# Mutating a nanobody against an enoyl-CoA hydratase

The target, an enoyl-CoA hydratase from Alphaproteobacteria: MSTVTTDCLLYTRHSTEGVAEITFNRPTCMNALNLDMAAAFAEAATAAANDPKVRVLVLTGRGTSFMSGGDIHAFHKLLSAPAAERRDHIARLIDFTHQAVTALRRMEKPVIAGIHGTAAGPGIGITLACDLVVASDRAVFQMAYGPLGTTPEAGATHALPRLVGSRRAAELALLDRRLTALEALELGIVNRICPAPMLAEETRCVARKLACGAANASGRTKRLLYLSLEHNFQQQLAAERETFLSAIDSGEFAEGITAFVERRKPFFGQC

The starting nanobody: QVQLVESGGGLVQPGRSLRLSCAASGYDIKNHRTAWYRQAPGKQRELVASIFASGSTKYADSVKGRFTISRDNGKNTVYLQMNSLKPEDTAVYYCNVGFLQYWGQGTQVTVSS

The two are predicted to dock like this:
């Protein structure tokens, strides 16, 4: 296990398990997203995407909340700065955040969020960019942009209507509806809820199960699932055909088939 | 391919100054954390100073007030200005980016009378 710290973010590699973890590390301000955290997040997500020893990425937060919003105190200070300086700072913040969620979505590896406390503003947007979400039964979710006179970020306006439908997305974004963990589960934002003390172990359990699987097959499956949002039926069948045929010459396919015939558990290089 | 080249080390007397440079290629220091680490013989590598995307900085307690990290984004280069050097600052100094993934070869700093 190795942990790399920037002041605002931890990047931990459990190399023997094939799991990497990104932990937001501004607990005294409920992990409010600032420029340095966004830059570190983009770098860590890109590092995980490109590291062949990483099979699964987990996102968590230190302290009492996952991420309660953007750093509003930083924005308040920028109101006194020249307009060009304010624009450049916020544009960089947006660009880093978008780079990070692009890496999460495009990496051919499962990304799991463990959500506790509040996920608001960019916190809910980052949650929506993950493939699987485990939440504490006490977690709450909120868009939280309207009262600040601004608009959503982190890919939320793309992901949210695709997960909950356009009518529910409008309610959440325009009326700023706050969701309990149970409501988020019912809407399909969260895959599983658990008692708050069990969140870390439940999240690790899901991550280890995925890391033990066929990593290339899992990543390609993720890609196919997201392609379906943009493809018509025939385009998607063509993608399925190409992806399946690219897998049949792989060691994973040979092991999976052989293990089935031999009535044993397959070994995909992990666990 | 990411490359980091440290330079500026040497032998100096206590109380003197050195300026280390880390020239980066294949990696944009403007948008990322860059850090200086050091490793004395027989000891673990330790963080000395960091500069972040915002330009904010952080220092180990042992070097606060004596060392200054800075950068020139146009040259894609990070600097460590080391003033009031002490014998305990003797180490190989390394530039790091990418969450300990990318390291330079290091530059030796020796402080002795």
């Amino acid at each position: 296990m190795s942990t790399v710290t920037t002041d605002c973010l931890l990047y931990t590699r459990h190399s023997t398990e094939g799991v990497a973890e990104i932990t937001f590390n501004r607990p005294t301000c409920m992990n409010a997203l600032n420029l340095d955290m966004a830059a570190a997040f983009a770098e860590a997500a890109t590092a995980a995407a490109n590291d062949p020893k990483v099979r699964v990425l987990v996102l968590t937060g230190r302290g009492t909340s996952f991420m309660s919003g953007g750093d509003i105190h930083a924005f308040h200070k920028l109101l006194s700065a020249p307009a060009a300086e304010r624009r450049d700072h916020i544009a960089r913040l947006i660009d880093f955040t978008h780079q990070a969620v692009t890496a999460l979505r495009r990496m051919e590896k499962p990304v799991i969020a463990g959500i506790h406390g509040t996920a608001a503003g960019p916190g809910i947007g980052i949650t929506l960019a993950c493939d699987l979400v485990v939440a504490s039964d006490r977690a709450v979710f909120q868009m939280a942009y309207g009262p600040l006179g601004t608009t959503p970020e982190a890919g939320a306006t793309h992901a949210l209507p695709r997960l909950v439908g356009s009518r529910r997305a409008a309610e959440l974004a325009l009326l700023d509806r706050r969701l309990t963990a149970l409501e988020a589960l019912e809407l399909g934002i969260v895959n599983r809820i658990c008692p708050a003390p069990m969140l870390a172990e439940e999240t690790r359990c899901v991550a280890r199960k995925l890391a033990c699987g066929a990593a290339n097959a899992s990543g390609r499956t993720k890609r196919l699932l997201y392609l379906s949002l943009e493809h018509n039926f025939q385009q998607q069948l063509a993608a399925e055909r190409e992806t399946f045929l690219s897998a049949i010459d792989s060691g994973e396919f040979a092991e999976g088939i052989t293990a089935f015939v031999e009535r044993r558990k397959p070994f995909f290089g992990q666990c | 391919q990411v490359q980091l080249v440290e330079s500026g080390g040497g032998l100096v007397q206590p109380g003197r100054s050195l300026r280390l440079s880390c020239a980066a290629s294949g990696y944009d220091i403007k948008n990322h954390r860059t850090a200086w680490y050091r490793q004395a013989p027989g000891k673990q590598r330790e963080l000395v100073a960091s500069i972040f995307a915002s330009g904010s900085t952080k220092y180990a307690d042992s070097v606060k007030g004596r060392f200054t990290i800075s950068r020139d984004n146009g040259k894609n280069t990070v600097y460590l200005q080391m003033n009031s050097l002490k014998p305990e600052d003797t180490a190989v100094y390394y530039c790091n980016v990418g969450f300990l993934q990318y390291w330079g070869q290091g530059t030796q700093v020796t402080v002795s009378s």

Residues are numbered sequentially along each chain, without an antibody numbering scheme. The site on the target combines strand residues V4, T5, L9 and Y11, loop residues T6 and D7, and a helical surface of L35, D36, A39, A40, E43, A44, A47, R92 and F96. All structures and binding effects here are computed, and none is measured.

Each mutant changes the binder and is compared with the parent sequence, the best design up to that point.

## 1. S to Y at position 54

S54, in CDR2, hydrogen bonds to the target's D36 through both backbone and side chain. Replacing it with Y leaves the binder's predicted hold much looser, so the parent stays. No reliable pose emerges. The large ring probably cannot fit where the small hydroxyl meets D36.

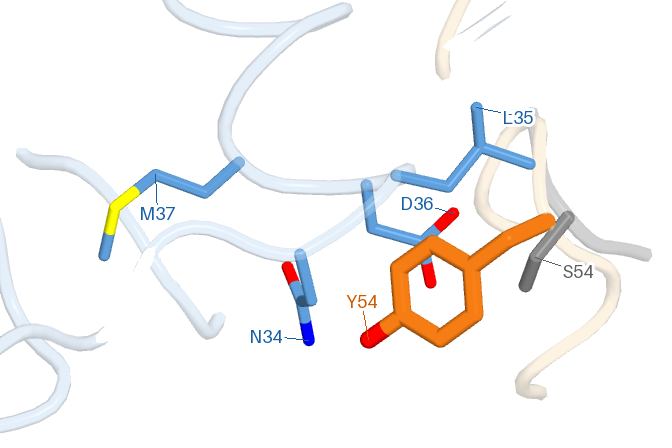
S to Y at position 54, overlaid on the parent's pose near target L35 and D36, with the old side chain gray, the new one orange and target residues blue. Here and below, any dashes link polar atoms that lie close in one sampled model; the text follows the consensus of the predictions, so the two can differ.

## 2. S to R at position 56

S56, also in CDR2, hydrogen bonds to the target's D36. The mutation probably leaves the binder gripping more tightly, and this mutant becomes the parent. R56 forms salt bridges with target D7 and D36, though the binder's K58 stops packing against D7. A long, positive side chain seems well suited to these neighboring acids.

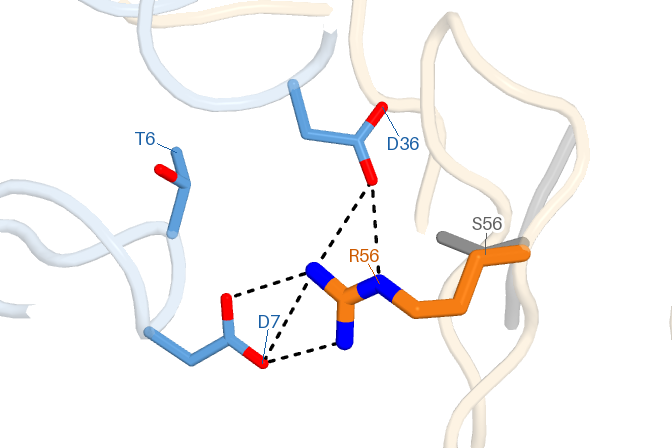
S to R at position 56, with target T6, D7 and D36.

## 3. F to S at position 52 and S to E at position 54

In CDR2, F52 rests against target T6, D7 and D36, while S54 hydrogen bonds to D36. The pair's predicted effect on binding is a large reduction, and neither mutation is kept. The binder has no dependable pose. Losing the ring and placing an acid beside D36 could each be costly, but this mutant cannot separate them.

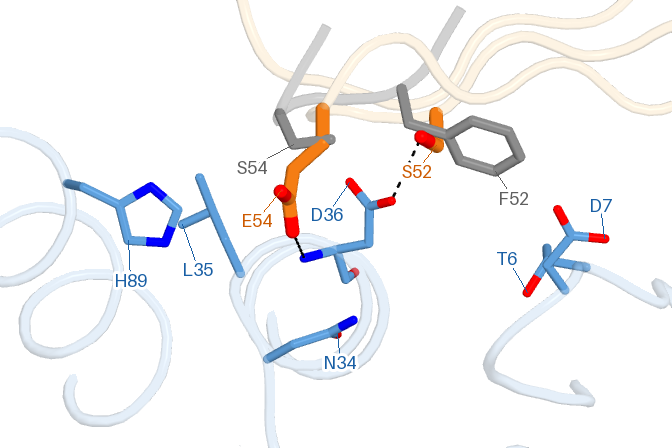
F to S at position 52 and S to E at position 54, near target T6, D7 and D36.

## 4. Y to S at position 27 and Q to L at position 101

Y27, in CDR1, hydrogen bonds to the target's E43, while Q101, in CDR3, has no lasting contact. Under these mutations, predicted affinity moves upward, and both join the parent sequence.

S27 makes no stable contact, but L101 lies against E43. The binder's A53 gains a backbone hydrogen bond to D36 and its F99 reaches T5, while H32, R33 and F52 lose some packing. CDR3 may sit better this way, though neither mutation can be credited alone.

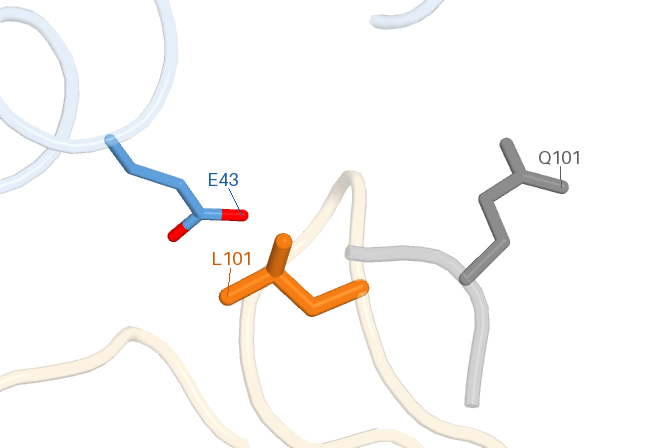
Q to L at position 101 beside target E43, with the old binder overlaid on the new pose.

## 5. S to G at position 54

Besides hydrogen bonding to target D36, S54 now touches L35. Glycine here leaves the modelled hold far looser and is not kept. Only its backbone bond to D36 survives, and the neighboring A53 loses its own bond to that residue. Together with the tyrosine result, this suggests the position needs both small size and a hydroxyl.

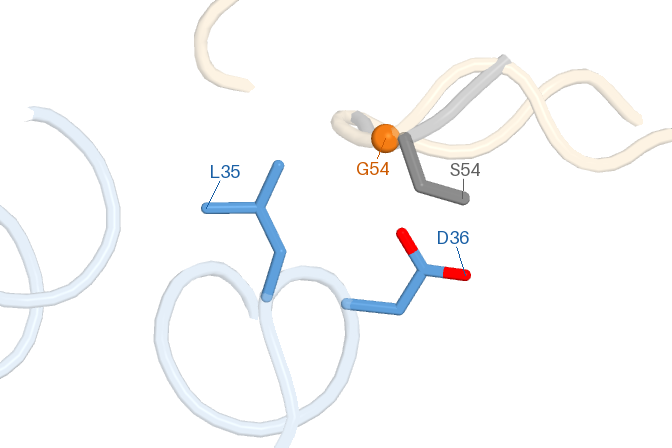
S to G at position 54, with target L35 and D36.

## 6. F to L at position 52 and F to Y at position 99

F52 touches target D7 and D36. F99, in CDR3, nestles among V4, T5, T6, L9, Y11, A40 and E43, with a backbone hydrogen bond to E43. The double mutant probably binds much less tightly, so the parent stands. Its pose is too uncertain to read. A buried hydroxyl at 99 or the missing ring at 52 could be responsible.

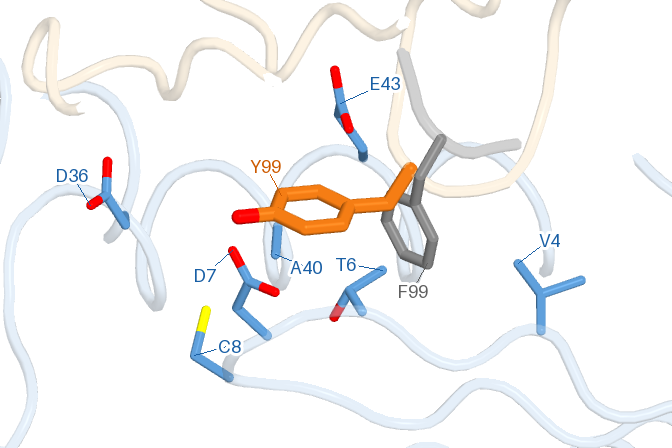
F to Y at position 99, near target V4, T6, A40 and E43.

## 7. R to L at position 33

R33, in CDR1, only grazes target T5 and T6. The computed effect of leucine is a steep reduction in binding, and R33 stays.

L33 packs against T6 and makes a backbone hydrogen bond to E43. Other contacts shuffle: the binder gains some with T6, A44 and T46, but loses F52 against D7, F99 against A40 and the A53 bond to D36. These trades do not clearly explain so large a drop.

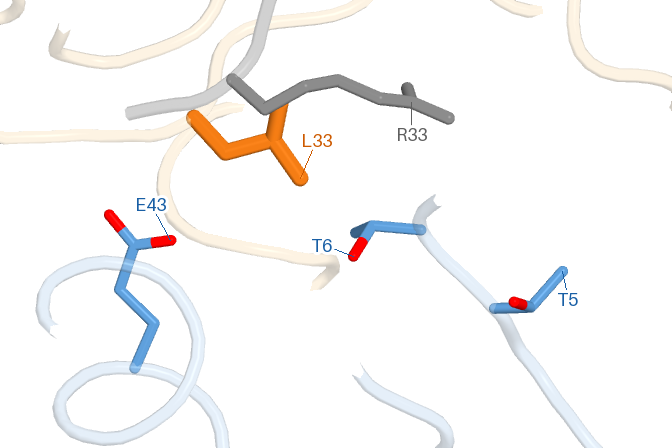
R to L at position 33, with target T5, T6 and E43.

## 8. L to D at position 100

L100, in CDR3, covers target V4, Y11, E43 and A44, and its backbone hydrogen bonds to E43. With aspartate, predicted affinity moves sharply downward, so the mutation is dropped. D100 touches only V4, and the binder's L101 leaves E43. A short, charged side chain is probably a poor cover for this largely nonpolar patch.

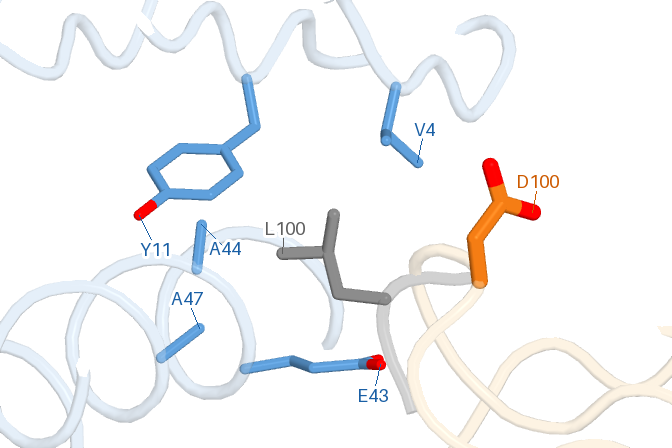
L to D at position 100, with target V4, Y11, E43 and A44.

## 9. L to Q at position 100

The same leucine, spanning target V4, Y11, E43 and A44, now becomes a neutral amide. This leaves the expected hold much looser, and L100 remains. Q100 finds no lasting contact, and L101 again comes off E43. Since an uncharged replacement also suffers, the loss of hydrophobic packing likely matters in both mutants.

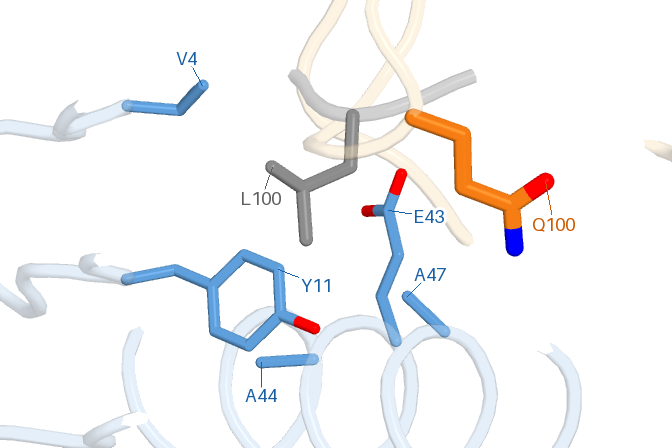
L to Q at position 100, with target V4, Y11, E43 and A44.

## 10. R to T at position 56

R56 forms salt bridges with target D7 and D36. Threonine probably leaves the binder holding less tightly, so the parent keeps R56. T56 just brushes D36, and K58 resumes packing against D7. Like the original serine, threonine lacks the reach and charge to engage both acids, which likely explains the loss.

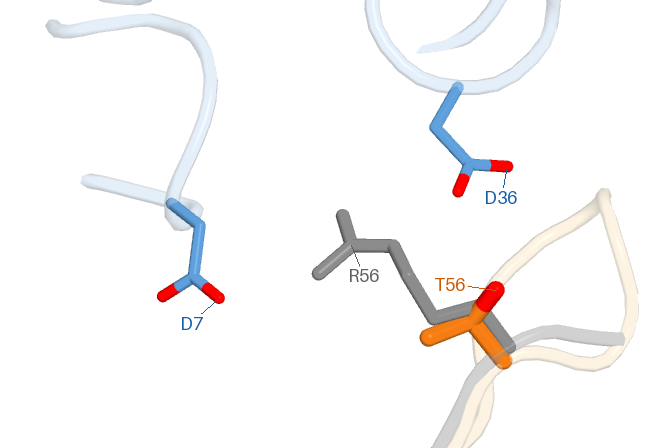
R to T at position 56, with target D7 and D36.

## 11. G to S at position 98

G98, in CDR3, makes only glancing contact with the target's E43. The predicted effect of serine is a large reduction in binding, and glycine stays. S98 hardly touches E43 either. The binder's F99 trades T5 for A44, and L100 loses Y11, suggesting that a side chain here disturbs the loop's shape.

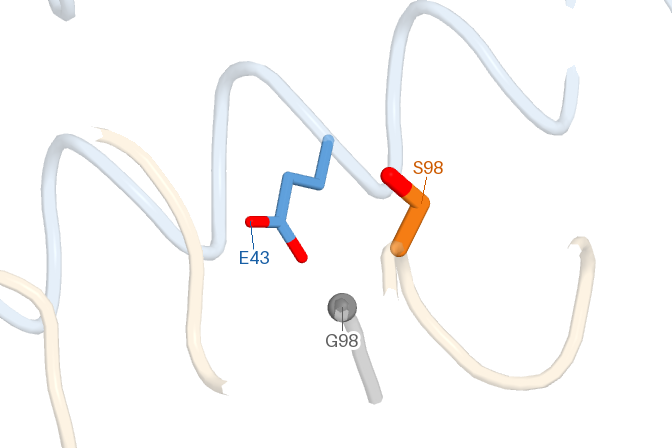
G to S at position 98, beside target E43.

## 12. A to V at position 53

A53, in CDR2, touches target F96 and makes backbone hydrogen bonds to D36 and R92. With valine, computed affinity moves upward, giving a new parent.

V53 gives up the R92 bond, keeps the D36 bond, and packs against L35 and A39 as well as F96. The binder's F52 also regains T6. The branched side chain probably fills a hydrophobic hollow that alanine leaves partly empty.

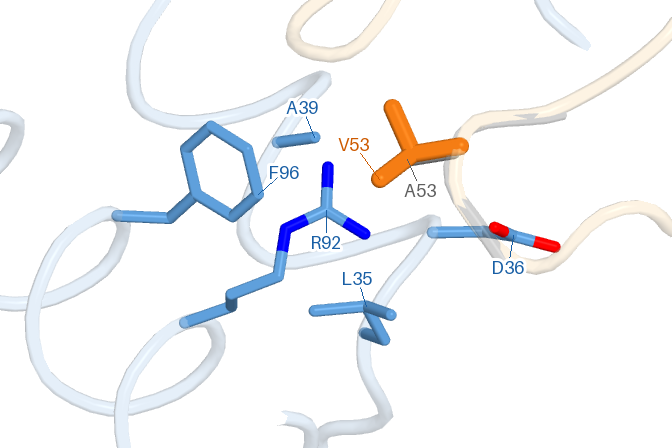
A to V at position 53, with target L35, D36, A39, R92 and F96.

## 13. G to T at position 98

G98 still only skims the target's E43. Threonine leaves the predicted hold far looser and is not carried forward. T98 is just as marginal a contact, while the binder's L100 loses Y11 and A44, and L101 loses E43. As with serine, the loop seems to need glycine's small size or backbone freedom to place its neighbors.

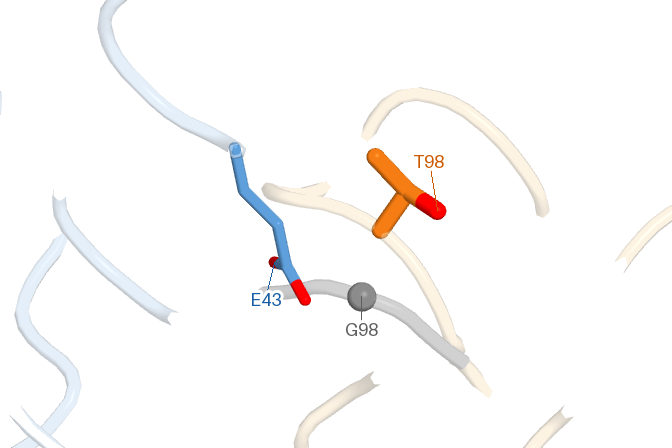
G to T at position 98, beside target E43.

## 14. F to I at position 52

F52 lies across target T6, D7 and D36. Isoleucine probably leaves the binder attached much less tightly, so the parent is unchanged. I52 reaches only D36, and in CDR3, F99 loses T5 and L100 loses its backbone bond to E43. A broad ring appears to span this surface better than a smaller side chain, consistent with both double mutants at this position.

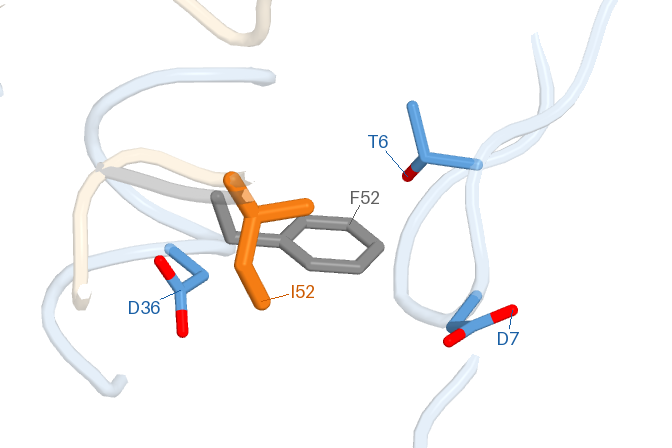
F to I at position 52, with target T6, D7 and D36.

## 15. F to L at position 99

F99 sits among target V4, T5, T6, L9, Y11, A40 and E43. The modelled effect of leucine is a large reduction in binding, and F99 stays.

L99 keeps V4, T6 and the E43 contacts and adds A44, but misses T5, L9, Y11 and A40. The binder's L100 and L101 lose packing too. Leucine is probably too small to fill the pocket.

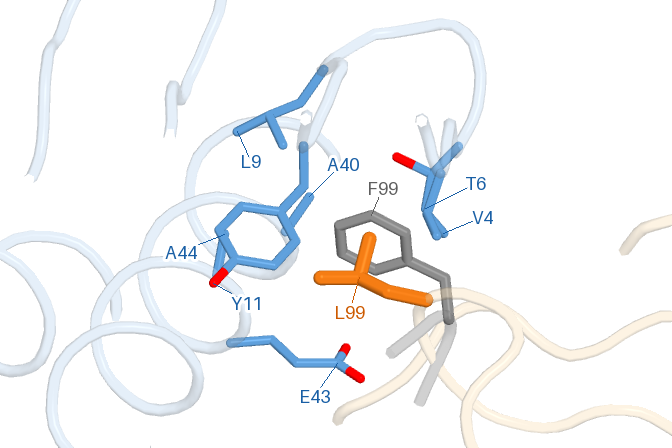
F to L at position 99, with target V4, T6, L9, Y11, A40, E43 and A44.

## What this target wants

The best design overall is mutant 12: QVQLVESGGGLVQPGRSLRLSCAASGSDIKNHRTAWYRQAPGKQRELVASIFVSGRTKYADSVKGRFTISRDNGKNTVYLQMNSLKPEDTAVYYCNVGFLLYWGQGTQVTVSS

It carries Y to S at position 27, A to V at position 53, S to R at position 56 and Q to L at position 101. Its modelled interface is confident, and it is predicted to bind far better than the starting nanobody.

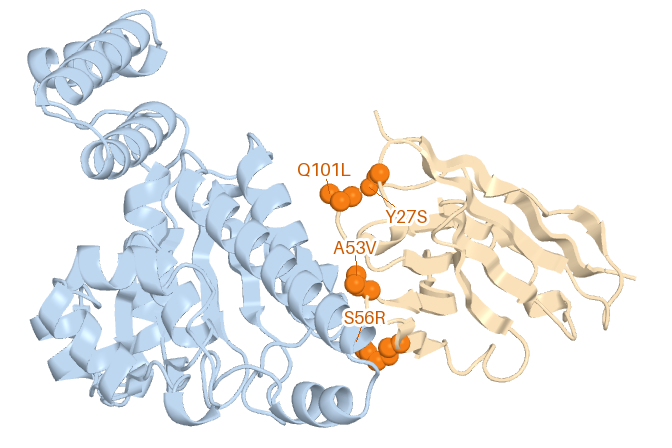
The final complex, with the target pale blue, the binder pale orange and the side chains that differ from the start as orange spheres.

In CDR3, the predictions favor phenylalanine at 99 and hydrophobic leucine at 100, covering the target's patch around V4, Y11 and E43, with glycine before them at 98. Leucine at 101 is favored together with serine at 27, their separate effects being unknown.

In CDR2, they favor an aromatic ring at 52, valine at 53 against target L35, A39 and F96, a small hydroxyl at 54 for D36, and a long positive side chain at 56 for D7 and D36.

The predictions argue against shrinking either phenylalanine, making position 100 polar, adding a side chain at 98, enlarging or removing the one at 54, and replacing R33 with leucine. Even binder residues that scarcely touch the target, such as R33 and G98, appear worth preserving.